# Editing an antibody against an ASCH domain protein

The target is an ASCH domain-containing protein from Bacillota.

Target sequence: MMKHEMKLNNGPFKNIKNGTKTIELRLNDEKRQLLKIKDLIEFTNRETLEQLLVEIENLYHYPSFEELYKHFDKVAMGYKEDEGADPKDMEEYYSKEEQEKYGVLGIEIKKVR

Starting antibody Fv, numbered sequentially along each chain: VH: QVQLVQSGAEVKKPGSSVKVSCKASGGSISDFFLSWVRQAPGQGLEWMGWILPFDDRTNYAQKFQGRVIITADESSNTAYMELNSLKSEDTAVYYCAKRPISYRSFRLGSPTRVLDIWGQGTMVTVSS VL: DIVLTQTPLSLPVSLGDQASISCRSSQSLEDSSGNTYLHWYLQKPGQSPKLLIYKASNRASGVPDRFSGSGSGTDFTLKISRVEAEDLGVYFCSQSLKGFSITFGAGTKLELK

A model of the two together, with the target as the first chain:
């Protein structure tokens, strides 16, 4: 099993730490295609440098974030209850063309401690 | 504020390679997209590719696919662009430039998909 | 490939003149969400390019309000209401629609008569 290293802003990091965010969202690029169920991810908080270890519980593949957003609760994805969840938010990181080329990935995670 | 400082000018022979460095300060190189853009003397700007160390992703312009390698070394906070099989038409100033990443509950601030901070440029001359 | 055509390539002006620069794209730069990925950069003599306008009409931080951008789809315009000496240099339009691949127009040199 492999350990992957990823970074998060303080908000998403805290939401994973407190257990409300269980789905991480990424492009299914060549590097993400290496992820496997039961691999570990070590998240580093960009602001505090605190680290958090999670295990991959499942991997969900979709053709776009527009489709992915239909399948997960917004709080599980990292939104606040009073926010609207909009798949356009992901276009800052992943263009529609990239989503069409690679597909997108919902990464279900569980904190290891 | 992030600053990008590039390595010095280089003179190379045709057929050789060049590796230009771009050191970030005022922020971690793993936190933003970093592009390489070149400008031949008296000519316009030509995008070569980008790296996002945060996701370990790269994307190269078609023209440079197979000749350019963009890497990052987080321990030295430095990105690199290596261009192989140099030709005289590769004579240019090479810039690194960053794209911002802004996080706020998946709502993203401006500017997006732009190159907001540029290095000072590195002249690479390819001559016999 | 998306081609950007700038006109004119050279624009001689007197200080205090109004200036107008055109950028035309070979295809629409608007995505299905209504975002427009056309940007303007200024490269002053001996300097690196600097961001001026993003998403067709938004001024970057510190850019004076005498600069304005407009347009949609394939046709875009940069205007300077009163040219100052510090505005001289080469203006490039740029697109980032697909995969964050970037293309630039050939540039418009704003120079004194």

All structures and binding outcomes here are computed predictions, with no measured affinities behind them.

## The CDR-H3 and CDR-L1 loops

Heavy Pro111Arg leaves predicted binding essentially unchanged. It puts a long, positive side chain into CDR-H3, but neither the start nor the variant settles into a reliable pose, so no contacts can be assigned. The start remains the incumbent, the best design so far and the base for the next edit.

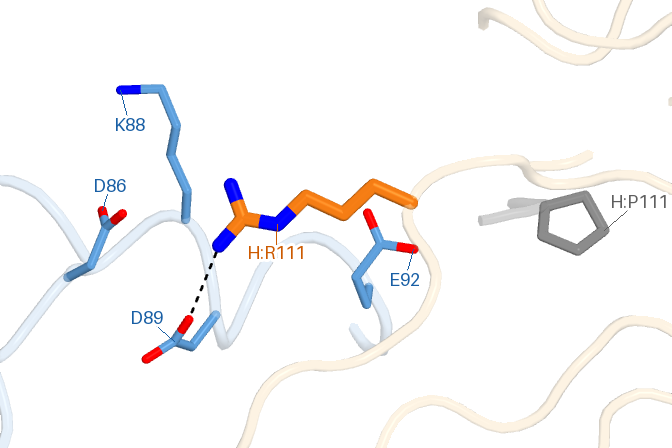
Heavy Pro111Arg, with the old binder laid onto the new pose, shows the old side chain in gray, the new in orange and target Asp86, Lys88, Asp89 and Glu92 in blue. The close-ups each come from a single predicted structure, whose polar contacts are dashed; some don't hold up in repeat predictions, and the text doesn't count them.

Heavy Arg99Pro scores below the incumbent. Proline removes a charge and constrains the CDR-H3 backbone, though the pose is too uncertain to say whether either matters.

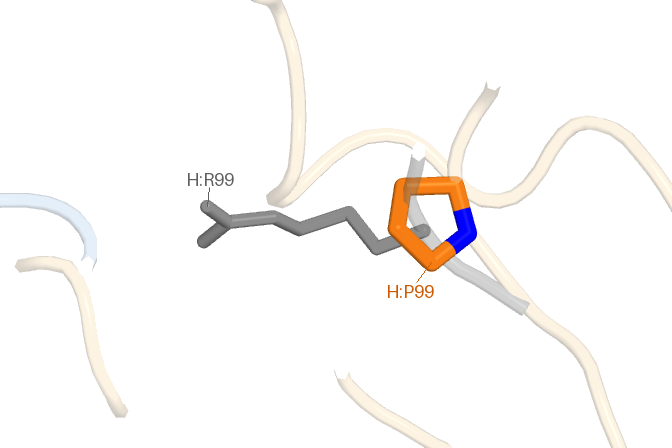
Heavy Arg99Pro, with the old binder laid onto the new pose and no target residue near enough to draw.

Light Ser33Gly comes out about level in the prediction. CDR-L1 loses a hydroxyl group, and the antibody's placement stays unresolved.

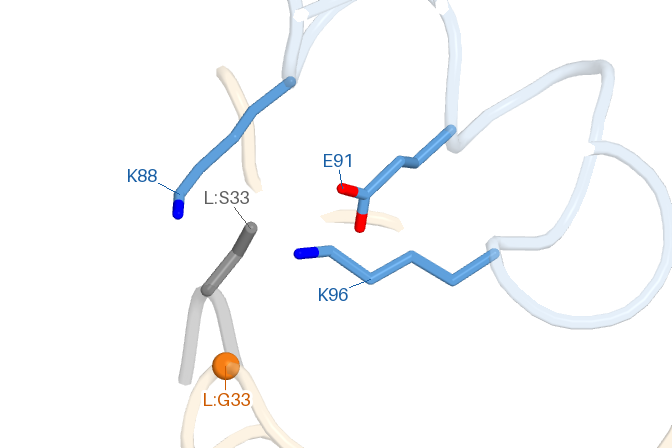
Light Ser33Gly with target Lys88, Glu91 and Lys96.

With heavy Arg99Lys, predicted binding is reduced. Since lysine keeps the charge and still falls behind, as proline does, arginine's shape or hydrogen bonding may matter. There are no dependable contacts to confirm this.

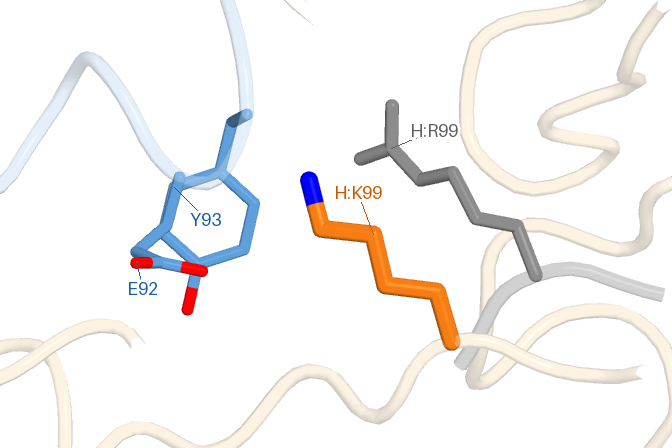
Heavy Arg99Lys with target Glu92 and Tyr93.

Heavy Leu108Phe scores about the same as the incumbent. A larger, aromatic side chain in CDR-H3 leaves the pose in doubt.

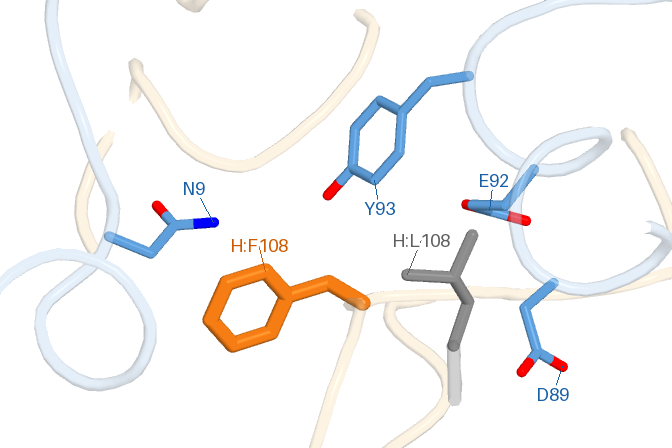
Heavy Leu108Phe with target Asn9, Asp89, Glu92 and Tyr93.

Light Asp31Glu makes no clear difference to predicted binding. The acid grows by one carbon, and a convincing interface is still missing.

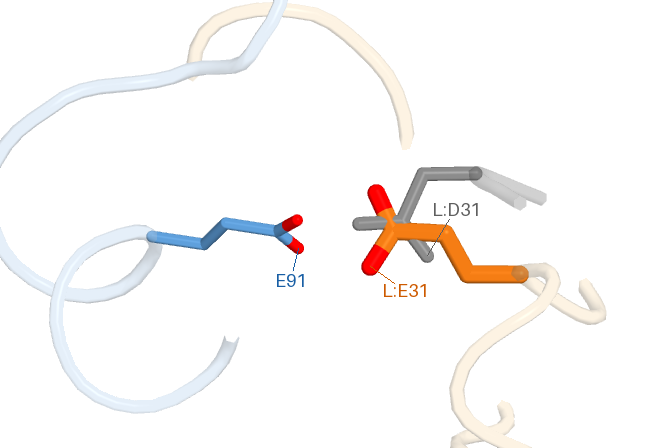
Light Asp31Glu with target Glu91.

Light Ser33Asp comes out ahead in the prediction and becomes the incumbent. The previously uncertain pose is now clear enough to read, yet the new aspartate only grazes target Lys96. A negative charge may suit the neighborhood of that lysine, but so faint a contact does not fully explain the gain.

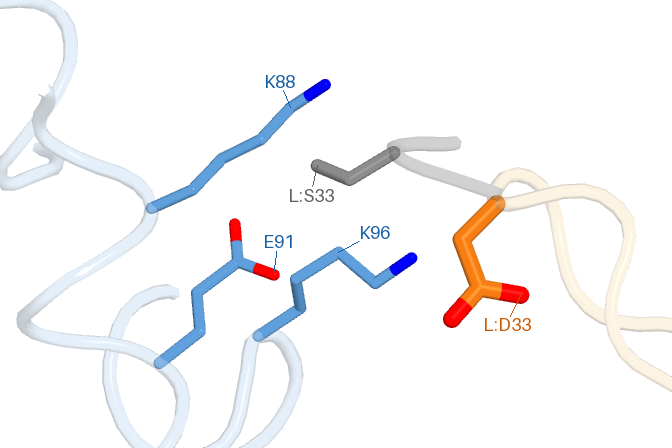
Light Ser33Asp with target Lys88, Glu91 and Lys96.

## CDR-H1 and CDR-H2

Heavy Phe33His scores below the new incumbent. The phenylalanine in CDR-H1 rests against target Tyr93, and with histidine the antibody can no longer be placed reliably. The smaller, more polar ring is probably a poorer partner for the tyrosine.

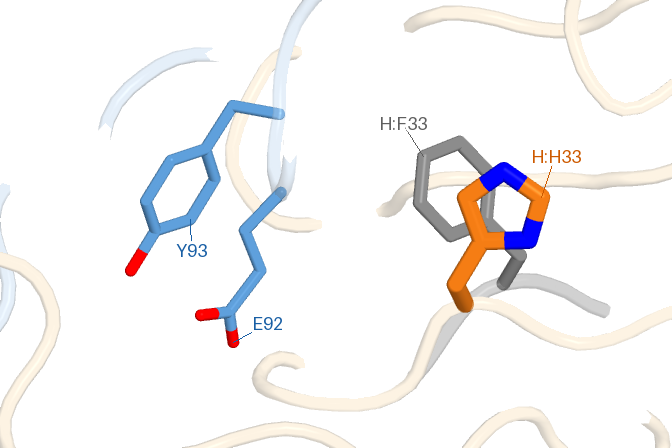
Heavy Phe33His with target Glu92 and Tyr93.

Heavy Asp56Ser reduces predicted binding. The CDR-H2 aspartate forms a salt bridge with target Lys31, which the neutral serine hardly reaches. Elsewhere, target Arg46 trades its salt bridge with heavy Glu74 for one with heavy Asp31 and gains a hydrogen bond to the backbone of heavy Ser30. That rearrangement apparently does not make up for the lost charge pair.

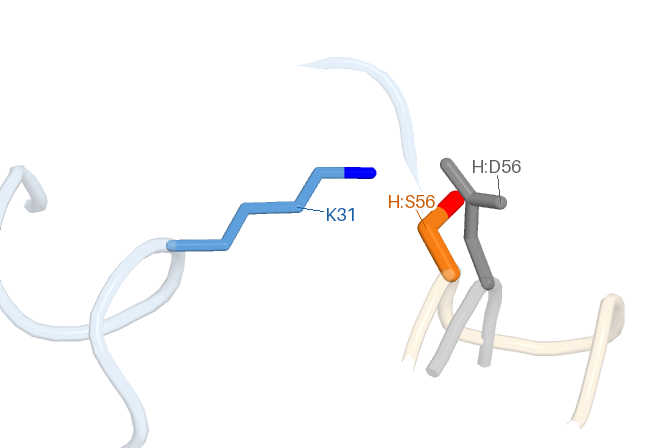
Heavy Asp56Ser with target Lys31.

Heavy Asp56Lys comes out far behind in the prediction. A positive side chain replaces the acid that pairs with target Lys31, and the pose becomes uncertain. Together with the serine variant, this suggests that removing the attraction is costly and replacing it with repulsion is costlier still.

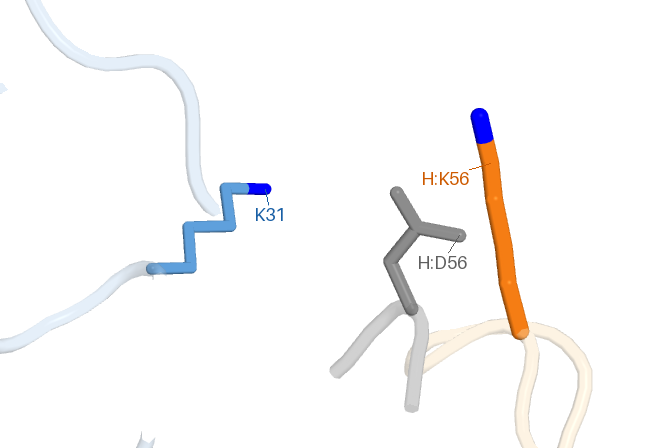
Heavy Asp56Lys with target Lys31.

## CDR-L3 and CDR-H3

Light Phe100Leu sharply reduces predicted binding. In the incumbent, this CDR-L3 ring lies against target Tyr94 and Ser95, whereas the variant has no trustworthy pose. Leucine is also hydrophobic, so the ring's size and flat face seem to be what count.

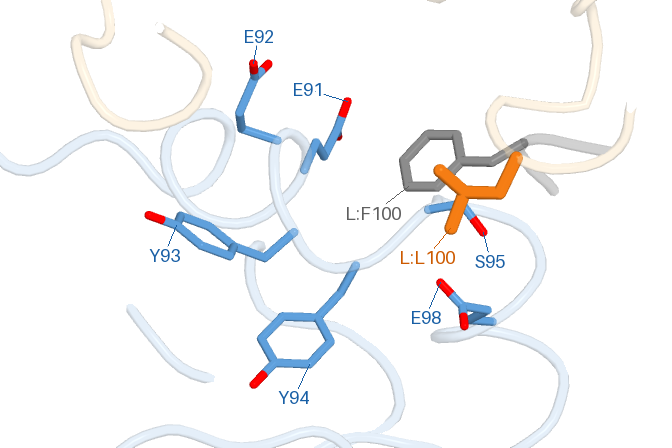
Light Phe100Leu, with the variant laid onto the earlier design's pose, beside target Glu91, Glu92, Tyr93, Tyr94, Ser95 and Glu98.

Heavy Pro111Arg, now made alongside light Asp33, scores far above the incumbent and replaces it. Proline only brushes target Glu92. Arginine forms salt bridges with target Glu91 and Glu92 and a hydrogen bond to the backbone of target Lys88, a good chemical match for this acidic stretch of helix. Meanwhile, target Arg46 switches its salt bridge from heavy Glu74 to heavy Asp31, and heavy Arg57 comes close to the similarly charged target Arg32.

The same edit makes no clear difference in the starting antibody. A plausible reading is that light Asp33 favors a pose in which the arginine can reach its partners.

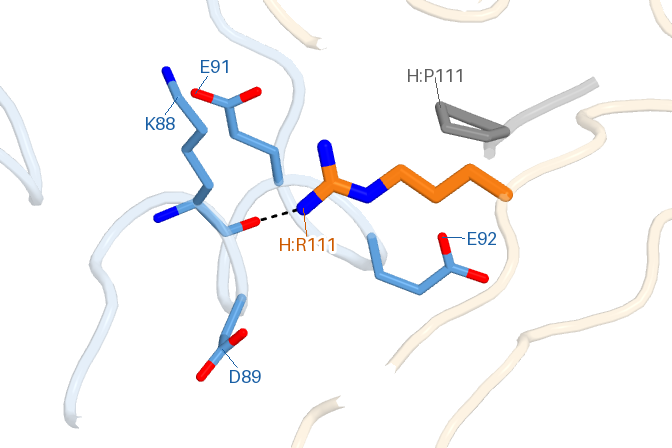
Heavy Pro111Arg with target Lys88, Asp89, Glu91 and Glu92.

Light Gly99Asn falls far behind in the prediction. Asparagine keeps glycine's backbone hydrogen bond to target Glu97, adds a hydrogen bond to target Ser95 and nestles against both residues. Heavy Phe54 also gains contact with target Arg26, as does light Asp33 with target Lys88, and heavy Arg57 is no longer close to target Arg32.

However, the backbone of heavy Ser102 loses its hydrogen bond to target Glu92, and heavy Arg111 swaps a salt bridge with target Glu91 for one with Asp89. These mixed changes do not readily explain so large a drop. Glycine may allow a loop shape that a side chain disturbs.

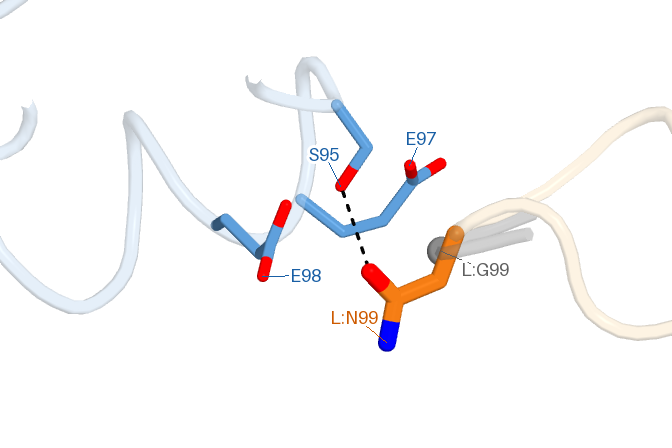
Light Gly99Asn with target Ser95, Glu97 and Glu98.

With heavy Arg111Lys, predicted binding is reduced. Lysine retains the hydrogen bond to the backbone of target Lys88 but loses the salt bridges to target Glu91 and Glu92. Positive charge alone appears insufficient, perhaps because arginine's broad guanidinium group engages several partners more easily.

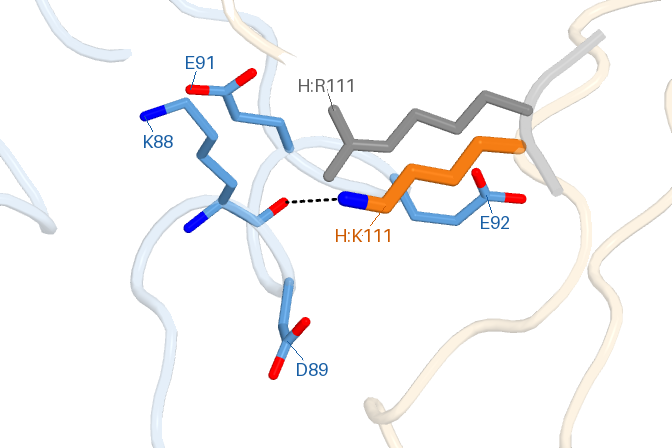
Heavy Arg111Lys with target Lys88, Asp89, Glu91 and Glu92.

## Along the CDR-H2 loop

Heavy Arg57Pro scores far below the incumbent. Although it sits near positive target Arg32, the arginine forms a salt bridge with target Glu98, hydrogen bonds to the backbone of target Tyr93 and leans on target Tyr94. With proline, the pose is no longer reliable. Losing these interactions and constraining the loop could both contribute.

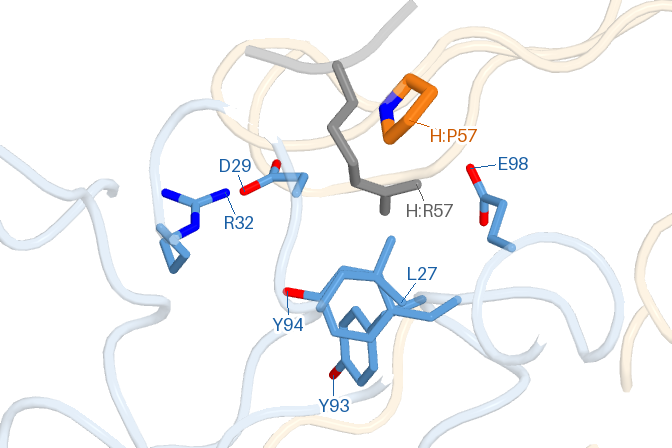
Heavy Arg57Pro with target Leu27, Asp29, Arg32, Tyr93, Tyr94 and Glu98.

Heavy Pro53Thr greatly improves predicted binding and is carried forward. The position's own contact, a backbone hydrogen bond to target Lys7, is the same before and after. New packing appears elsewhere: heavy Phe54 meets target Tyr93, heavy Tyr103 meets target Pro12, and light Phe100 meets target Tyr94. Heavy Arg111 gives up its salt bridge to target Glu91. The benefit looks indirect, as though replacing the rigid proline lets the aromatic side chains seat more closely.

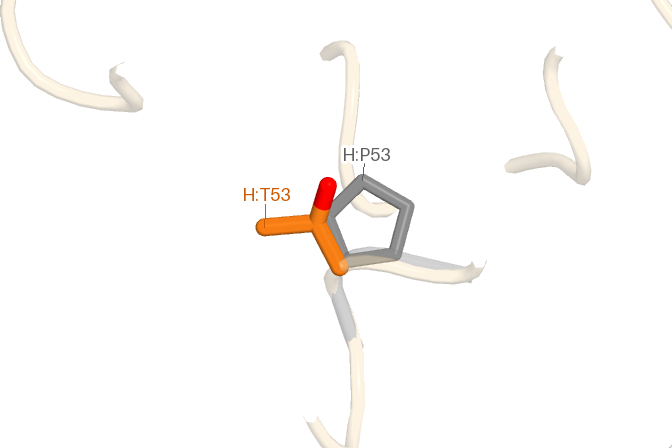
Heavy Pro53Thr, with no target residue near enough to draw.

## The whole interface

The best design combines light Ser33Asp with heavy Pro53Thr/Pro111Arg. It scores far above the start, and its interface is predicted with confidence.

Final sequence: VH: QVQLVQSGAEVKKPGSSVKVSCKASGGSISDFFLSWVRQAPGQGLEWMGWILTFDDRTNYAQKFQGRVIITADESSNTAYMELNSLKSEDTAVYYCAKRPISYRSFRLGSRTRVLDIWGQGTMVTVSS VL: DIVLTQTPLSLPVSLGDQASISCRSSQSLEDSDGNTYLHWYLQKPGQSPKLLIYKASNRASGVPDRFSGSGSGTDFTLKISRVEAEDLGVYFCSQSLKGFSITFGAGTKLELK

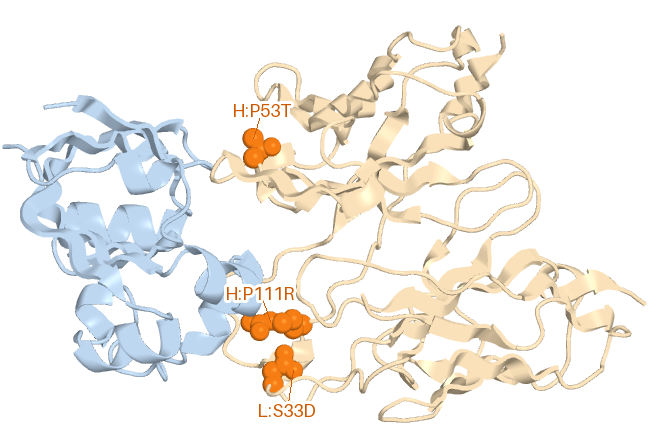
The whole final complex, with the target in pale blue, the binder in pale orange and the side chains that differ from the start as orange spheres.

The predictions favor aromatic rings around target Tyr93 and Tyr94. Phenylalanine is preferred to histidine at heavy 33 and to leucine at light 100. Heavy Phe54, which is never edited, joins this cluster and also touches target Lys7, Leu8 and Arg46.

Around those rings, the predictions favor complementary charges: an acid at heavy 56 for target Lys31, arginine at heavy 57 for target Glu98, and arginine at heavy 111 for target Glu92 and the Lys88 backbone. The final model also pairs heavy Asp31, Asp55, Glu74 and Arg104 with target Arg46, Arg32, Lys7 and Glu83, respectively, and light Asp31 with target Lys96, though no variant isolates the value of these salt bridges.

Some preferences seem to act through loop shape or overall placement, namely aspartate at light 33, threonine at heavy 53 and glycine at light 99. Arginine is also preferred at heavy 99, although that evidence comes from uncertain poses.

To preserve predicted binding, avoid removing or reversing the charge at heavy 56, placing proline at heavy 53, 57 or 99, or using asparagine at light 99. Even conservative swaps deserve caution, since lysine does not stand in for arginine at heavy 99 or 111.